The target is an HK97 gp10 family phage protein from the Terrabacteria group.

Target sequence: MMKVDVRNVMKRAHELARQMEGDYKARMALALRQAWAEAKAPKRVLLTVRHQPSGGREWVARIVGRHPKYHFEREFLAPLARDWSSSGKTGYTTFALEEDGIYEVNEPYVGRRFVEVRAGRQYEIAVADVAAKIA

Starting antibody Fv, numbered sequentially along each chain: VH: QVQLVQSGAEVKKPGASVKVSCKASGYTFTDLLIHWVRQAPGQGLEWMGWINPGDGRTNYAQKVQGRVTMTADTSTSTAYMDLRSLRSDDTAVYYCARNEGNIRMAVWGQGTTVTVSS VL: DIVMTQTPLSLSVTPGQPASISCKSSQSLDDGDGPIELYWYLQKPGQPPQLLIYEVSNRFSGVPDRFSGSGSGTDFTLKISRVEAEDVGIYYCMQNWFNLYTFGQGTKVEIK

Structure prediction before any mutation:
């Protein structure tokens, strides 16, 4: 469970209640329920990579096992957001790493790197450590 | 013309450090990786690592991990390789090389001879 | 680390004759979702290395069409259809599998 600051929850509940109509007691009850749900929601780990398709396609995949031919079994992530130029030749692509696990990142002009997500935090790891962790 | 110009030859004693520079021109310095590769006398090529001048990230070969620092100065378009705790087997020609898009080590500097002797 | 093994380590070629250099990796270089990161470089006497072939079979800009590359998995080959005097030097294969770059030990090509 994440550490929750009750003052922030109360501030958020009052913000939410101001946007509602009706009985004050009912509005605050709903607002508190929502504010607590927001405070308890796990933080999303976001990974933003450069979009520059002239150097290859950017992608992120969760590694879910071994592959007999390609070394890793990959679950490719759909982009969360694209902040691309109007031509589509530059910009950034953002991925949400929503589960604990190991992710492979392909970055144009840079190549591959690996990230482990544990308890809402990301850590770079070496490919040798990835191989050791994948049974 | 010449896109990567390296600093001059160096003579060092064991235990010292050396910092080799690689001045880039003719392209957008922050777009492309700079690699460092060395070659001991009469030996083959040994990759040492790369730096991404766009964000400062580095990736070092295990053999030199802990002894090398690669940096980039975007205001002068110059990459640096600092190798510490020199040993005689660090005697080599040190090259910088840049990618061409996703094509690795496509353009090379002229090399910098580093001699480590007592 | 992936070990790259070149054969032969040295060869002497009569001008105008073909040459072939083998490069074997200790693990498959296939990736499934991208080009195989296998490269060939030439280092002429007294010069820095220069790129010849990228991604197994693509000639870099300015490289004559007498140079060709092929292979897959663990076995890769550089061929020179007609060796010329300017082709003298040491040829290296190189791989970049998951940002772990390694070179072969080199193949010296001489004219006889």
């Amino acid at each position: 469970m994440m550490k929750v600051d009750v003052r922030n929850v109360m501030k958020r509940a009052h913000e939410l209640a101001r946007q509602m109509e009706g009985d004050y007691k009912a509005r605050m009850a709903l607002a508190l329920r929502q504010a607590w749900a927001e405070a308890k929601a796990p933080k999303r780990v976001l990974l933003t990579v450069r979009h520059q398709p002239s150097g290859g396609r950017e992608w992120v995949a969760r590694i879910v096992g071994r592959h007999p031919k390609y070394h890793f079994e990959r679950e490719f992530l759909a982009p969360l957001a694209r902040d691309w130029s109007s031509s589509g030749k530059t910009g950034y692509t953002t991925f949400a790493l929503e589960e604990d696990g190991i992710y492979e990142v392909n970055e144009p002009y840079v190549g591959r790197r690996f990230v482990e997500v544990r308890a809402g935090r990301q850590y770079e790891i070496a490919v040798a450590d990835v191989a050791a962790k994948i049974a | 013309q010449v896109q990567l110009v390296q600093s001059g030859a160096e003579v060092k004693k064991p235990g010292a450090s050396v910092k080799v520079s690689c001045k880039a021109s003719g392209y957008t310095f922050t777009d492309l990786l700079i690699h460092w590769v060395r070659q001991a006398p009469g030996q083959g090529l040994e990759w040492m690592g790369w730096i991404n001048p766009g964000d400062g990230r580095t990736n070092y070969a295990q053999k030199v991990q802990g002894r090398v620092t690669m940096t980039a100065d975007t205001s002068t378009s110059t990459a640096y390789m600092d190798l510490r705790s020199l040993r005689s087997d660090d005697t080599a020609v040190y090259y910088c090389a840049r990618n061409e898009g996703n094509i690795r080590m496509a353009v090379w500097g002229q090399g910098t001879t580093v001699t480590v002797s007592s | 680390d992936i070990v790259m093994t070149q054969t032969p380590l040295s060869l002497s070629v009569t001008p105008g004759q073909p040459a072939s250099i083998s490069c074997k990796s200790s693990q498959s270089l296939d990736d499934g979702d991208g080009p195989i990161e296998l490269y060939w470089y030439l280092q002429k006497p007294g010069q820095p290395p220069q790129l010849l072939i990228y991604e197994v079979s693509n000639r870099f800009s300015g490289v004559p069409d007498r140079f060709s590359g092929s292979g897959s998995g663990t076995d890769f080959t550089l061929k020179i259809s007609r060796v010329e005097a300017e082709d003298v030097g040491i040829y290296y294969c190189m791989q970049n599998w998951f940002n772990l770059y390694t070179f072969g030990q080199g193949t010296k090509v001489e004219i006889k």

All structures and shifts in binding described here are computational predictions rather than experimental observations.

The first mutant, heavy G101M, replaces a CDR-H3 glycine that only grazes target Y109. The modelled interaction gets weaker, and the starting design remains the parent sequence. No reliable bound arrangement emerges, so the cause is uncertain; the loop may need glycine's small size or flexibility.

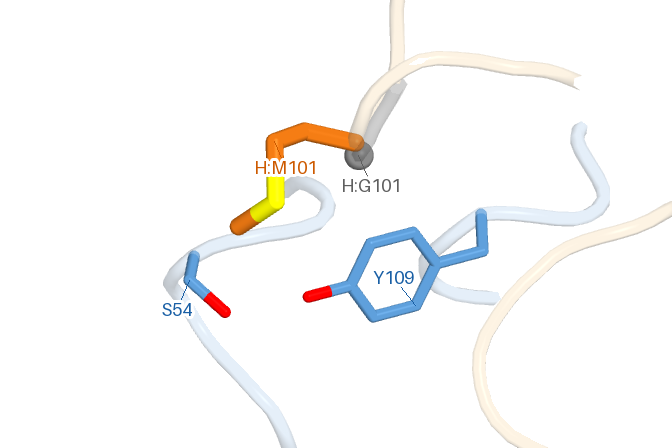
Heavy G101M beside target S54 and Y109, with the old side chain gray, the new one orange and target residues blue. Each close-up shows one of several predicted models, with close polar atoms joined by dashes; only those that persist from model to model count as bonds in the text.

Light D31S removes a CDR-L1 aspartate that forms salt bridges with target R74 and R112 but lies near the like-charged target E104. Predicted binding is essentially unchanged, and the change is not kept. Serine only brushes target Y70, R74 and R112, so relief of repulsion may offset the lost attraction.

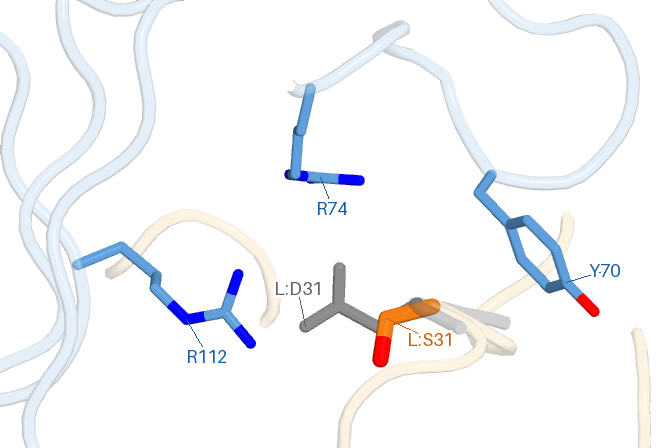
Light D31S with target Y70, R74 and R112.

Light D30I alters the neighboring aspartate, which rests against target Y70. The modelled interaction becomes much weaker, and the parent sequence stands. The mutant cannot be placed on the target with confidence, leaving no contacts to explain the loss. Isoleucine branches close to the backbone and might distort the loop.

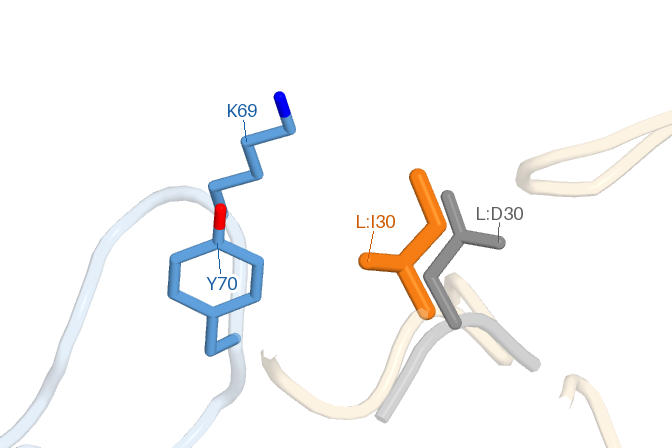
Light D30I with target K69 and Y70.

Heavy N99Q lengthens a CDR-H3 asparagine that scarcely reaches target Y109. The modelled interaction gets stronger, and this mutant becomes the parent sequence. Glutamine hydrogen-bonds to the backbone of target Y109, probably thanks to its extra methylene. Contacts also appear elsewhere and may contribute: heavy L32 with target Y109, light W97 with target V127, and light F98 with target H71.

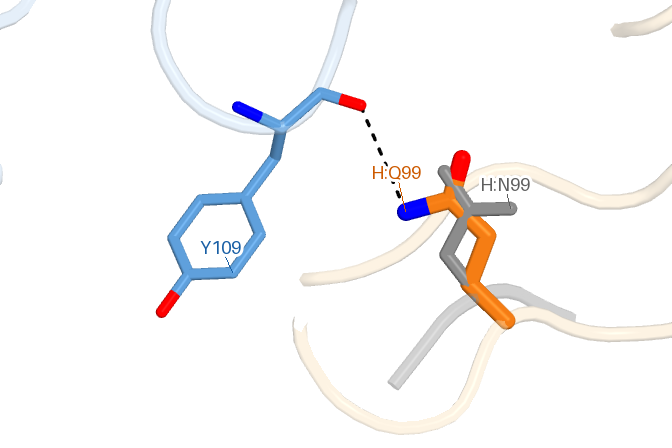
Heavy N99Q beside target Y109.

Heavy L32I reshapes the CDR-H1 leucine that now lies against target Y109. The modelled interaction holds steady, and leucine stays. Isoleucine makes no lasting contact with the target, which suggests that the leucine contact contributes little.

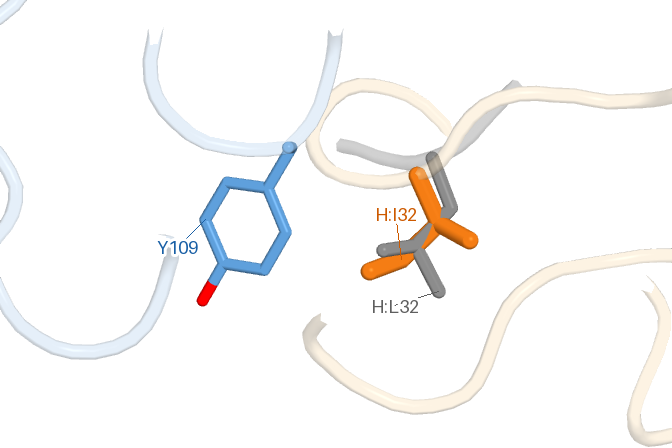
Heavy L32I beside target Y109.

Light F98Y adds a hydroxyl to a CDR-L3 ring nestled among target H71, F72, R112, F114 and V127. Predicted binding is about the same, so phenylalanine is retained. Tyrosine keeps these contacts except for target H71 and hydrogen-bonds to target R74. The light D33 backbone gains a hydrogen bond to target R112, while light W97 loses one to target H71. These gains and losses plausibly cancel.

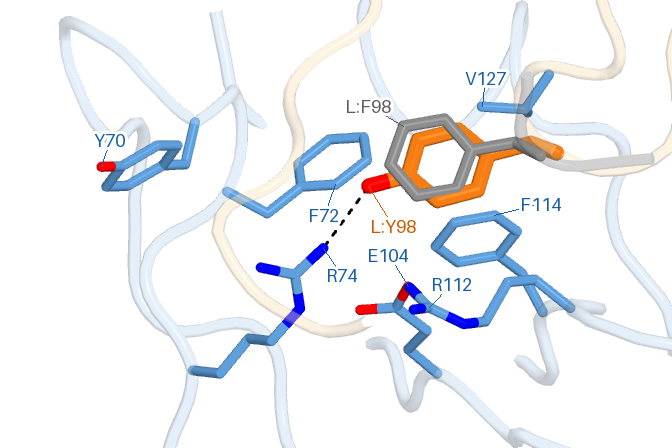
Light F98Y among target Y70, F72, R74, E104, R112, F114 and V127.

Light G32I places a side chain on a CDR-L1 glycine in marginal contact with target Y70. The result is a much stronger modelled interaction, and the change joins the parent sequence. Isoleucine packs against target W59, Y70 and R74, and light D30 gains contact with target K69. Covering this largely aromatic patch probably outweighs the loss of a hydrogen bond from the light D31 backbone to target R74.

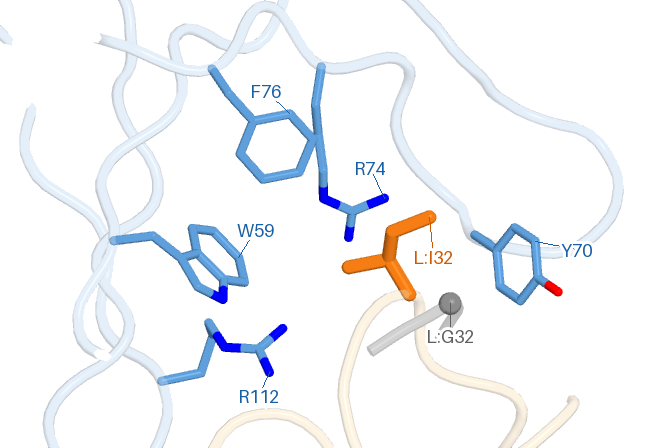
Light G32I among target W59, Y70, R74, F76 and R112.

Light F98R puts a positive charge in place of the ring contacting target H71, F72, R112, F114 and V127. The modelled interaction weakens, and the change is dropped. Arginine forms a salt bridge with target E104 but no longer packs against target H71 or F72, and it sits close to target R74 and R112. Repulsion and lost aromatic packing likely cost more than the bridge returns.

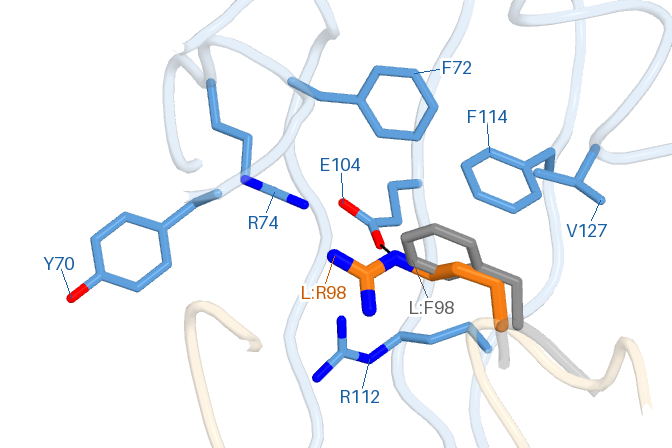
Light F98R among target Y70, F72, R74, E104, R112, F114 and V127.

Heavy Q99M exchanges the glutamine bonded to the target Y109 backbone for a nonpolar residue of similar length. The modelled interaction is comparable, and glutamine remains. Methionine leans on target Y109, so packing may substitute for the hydrogen bond, or the bond may be worth little in this parent sequence.

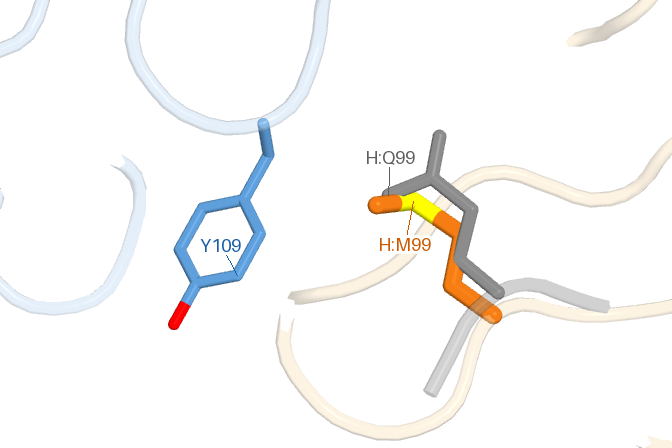
Heavy Q99M beside target Y109.

Light I32E introduces an acid where isoleucine meets target W59, Y70 and R74. This weakens the modelled interaction, so isoleucine is kept. Glutamate forms a salt bridge with target R74 and contacts target Y70 and F76, but loses target W59. The charge pair apparently cannot repay the lost hydrophobic contact and the cost of stripping water from a carboxylate.

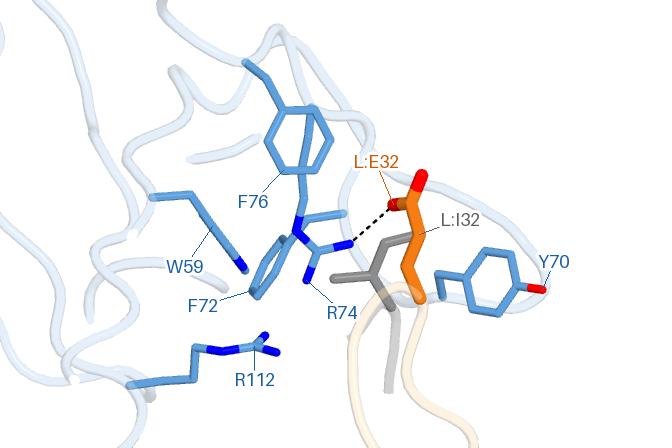
Light I32E among target W59, Y70, F72, R74, F76 and R112.

Light N99I replaces a CDR-L3 asparagine that hydrogen-bonds to the backbone of target V110 and R112. The modelled interaction is weaker, and the parent sequence is unchanged. Isoleucine lies against target G111 and R112, but its side chain cannot form hydrogen bonds, probably leaving polar groups on this strand without partners.

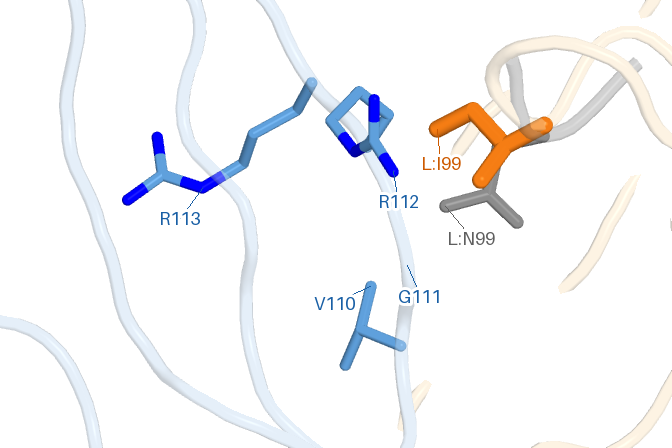
Light N99I along target V110, G111, R112 and R113.

Light D31G removes the side chain that, in the current parent sequence, forms a salt bridge with target R112. The modelled interaction gets far weaker, and aspartate stays. Glycine only skims target Y70, although light I32 gains contact with target F76. Because serine was tolerated earlier, lost charge alone is a doubtful explanation. Glycine may loosen the loop, or the bridge may matter more with light I32 present.

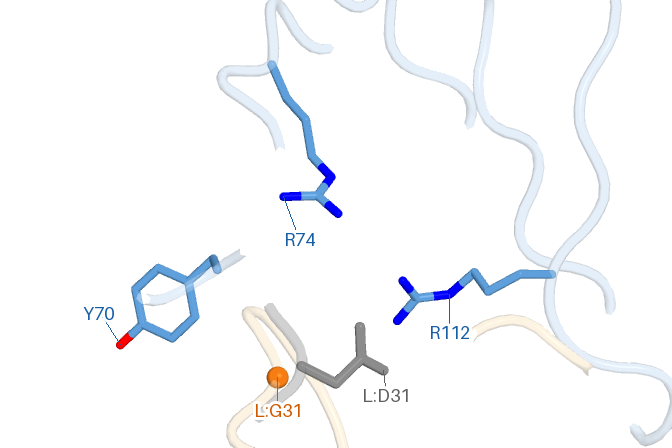
Light D31G with target Y70, R74 and R112.

Light D30L changes an aspartate that now touches target K69 and hydrogen-bonds through its own backbone to target H71. Predicted binding stays level, and the change is not carried forward. Leucine preserves both contacts and adds packing against target Y70. The charge thus seems dispensable, and the earlier isoleucine result may reflect side-chain shape or the different parent sequence.

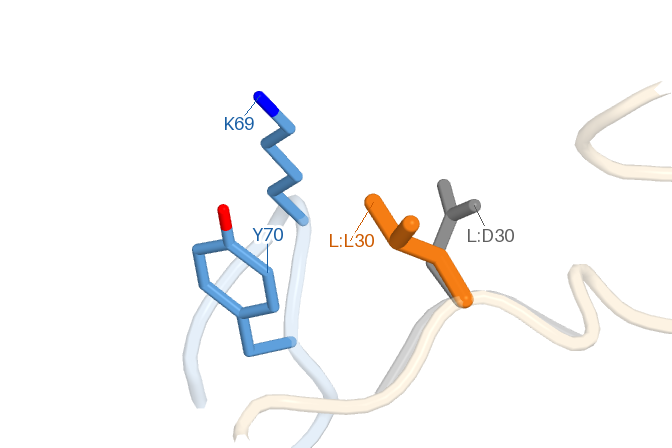
Light D30L with target K69 and Y70.

Heavy N102F enlarges a CDR-H3 asparagine that hydrogen-bonds to the target G55 backbone and sits against target G55 and Y109. A weaker modelled interaction follows, and asparagine is retained. Phenylalanine makes only glancing contact with target S54 and Y109, suggesting that the ring forfeits the hydrogen bond without finding a place to settle.

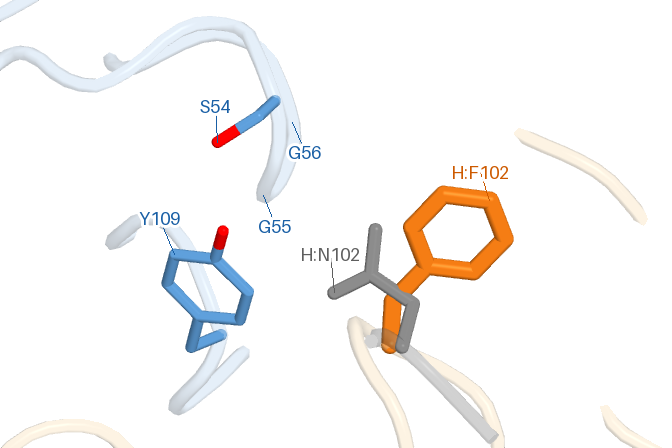
Heavy N102F near target S54, G55, G56 and Y109.

Light W97L shrinks a CDR-L3 tryptophan that both packs against and hydrogen-bonds to target H71. The modelled interaction strengthens, making this mutant the parent sequence. Leucine keeps the packing without the hydrogen bond. The contacts do not explain the gain, though a smaller side chain may be easier to accommodate.

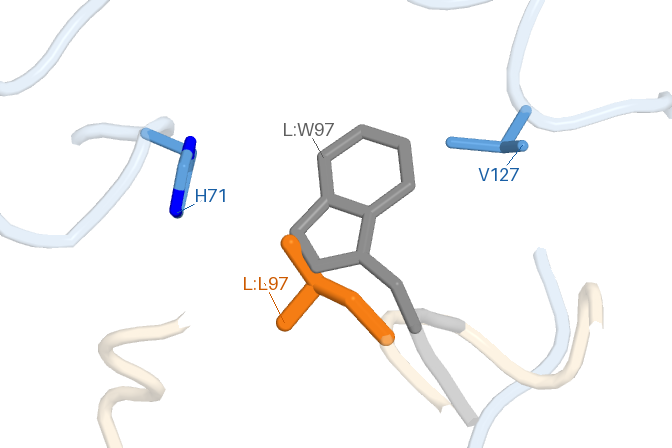
Light W97L with target H71 and V127.

Heavy Q99N restores the starting residue where glutamine bonds to the target Y109 backbone. The modelled interaction shows no clear shift, and glutamine is kept. Asparagine again makes only faint contact with target Y109. The earlier advantage of glutamine is not evident here, perhaps because the light-chain changes make its hydrogen bond less important.

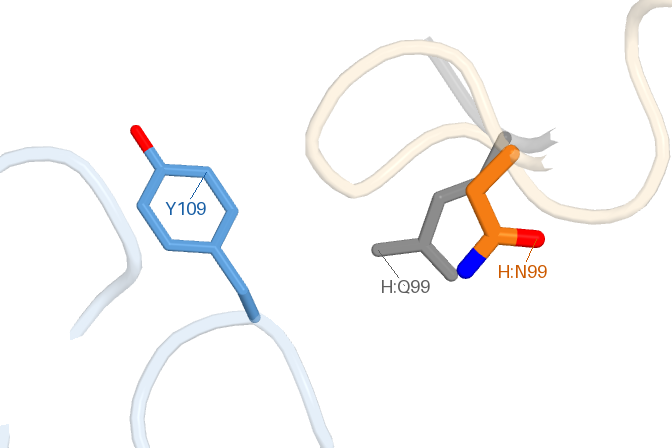
Heavy Q99N beside target Y109.

The best design overall combines heavy N99Q with light G32I/W97L. Its interface is predicted with confidence, and its modelled interaction is much stronger than that of the starting design.

Final sequence: VH: QVQLVQSGAEVKKPGASVKVSCKASGYTFTDLLIHWVRQAPGQGLEWMGWINPGDGRTNYAQKVQGRVTMTADTSTSTAYMDLRSLRSDDTAVYYCARQEGNIRMAVWGQGTTVTVSS VL: DIVMTQTPLSLSVTPGQPASISCKSSQSLDDIDGPIELYWYLQKPGQPPQLLIYEVSNRFSGVPDRFSGSGSGTDFTLKISRVEAEDVGIYYCMQNLFNLYTFGQGTKVEIK

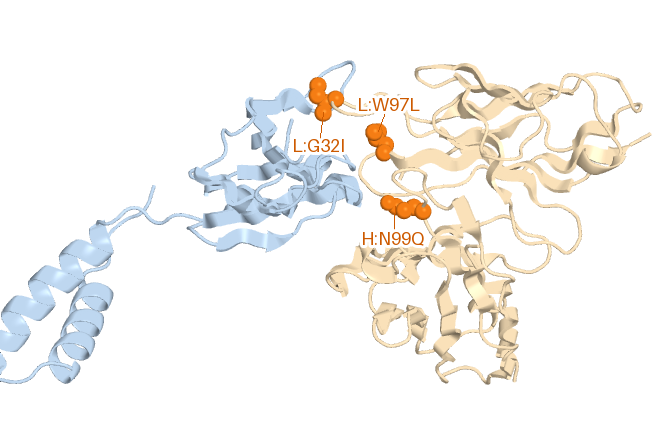
The whole final complex, with the target pale blue, the binder pale orange and side chains that differ from the start as orange spheres.

Against this target, the predictions favor hydrophobic packing from the light chain, supported by hydrogen bonds to the target backbone. Light position 32 does best with a nonpolar side chain, isoleucine among those tried, against target W59, Y70 and R74. Light 98 suits an aromatic ring, phenylalanine or tyrosine, among target F72, R112, F114 and V127. At light 97, leucine is preferred to tryptophan beside target H71.

Where the target offers backbone groups, the predictions favor small amides: light N99 for target V110 and R112, and heavy N102 for target G55. Glutamine at heavy 99 reaches the target Y109 backbone, although its advantage depends on the surrounding sequence and methionine does about as well. Aspartate at light 31 pairs with target R112, with serine tolerated in the starting design.

The changes to avoid, by the same predictions, are glutamate at light 32 and arginine at light 98, even though each forms a salt bridge, and hydrophobic replacements for light N99 or heavy N102. Methionine at heavy 101 is also disfavored, and isoleucine at light 30 and glycine at light 31 bring the largest predicted losses.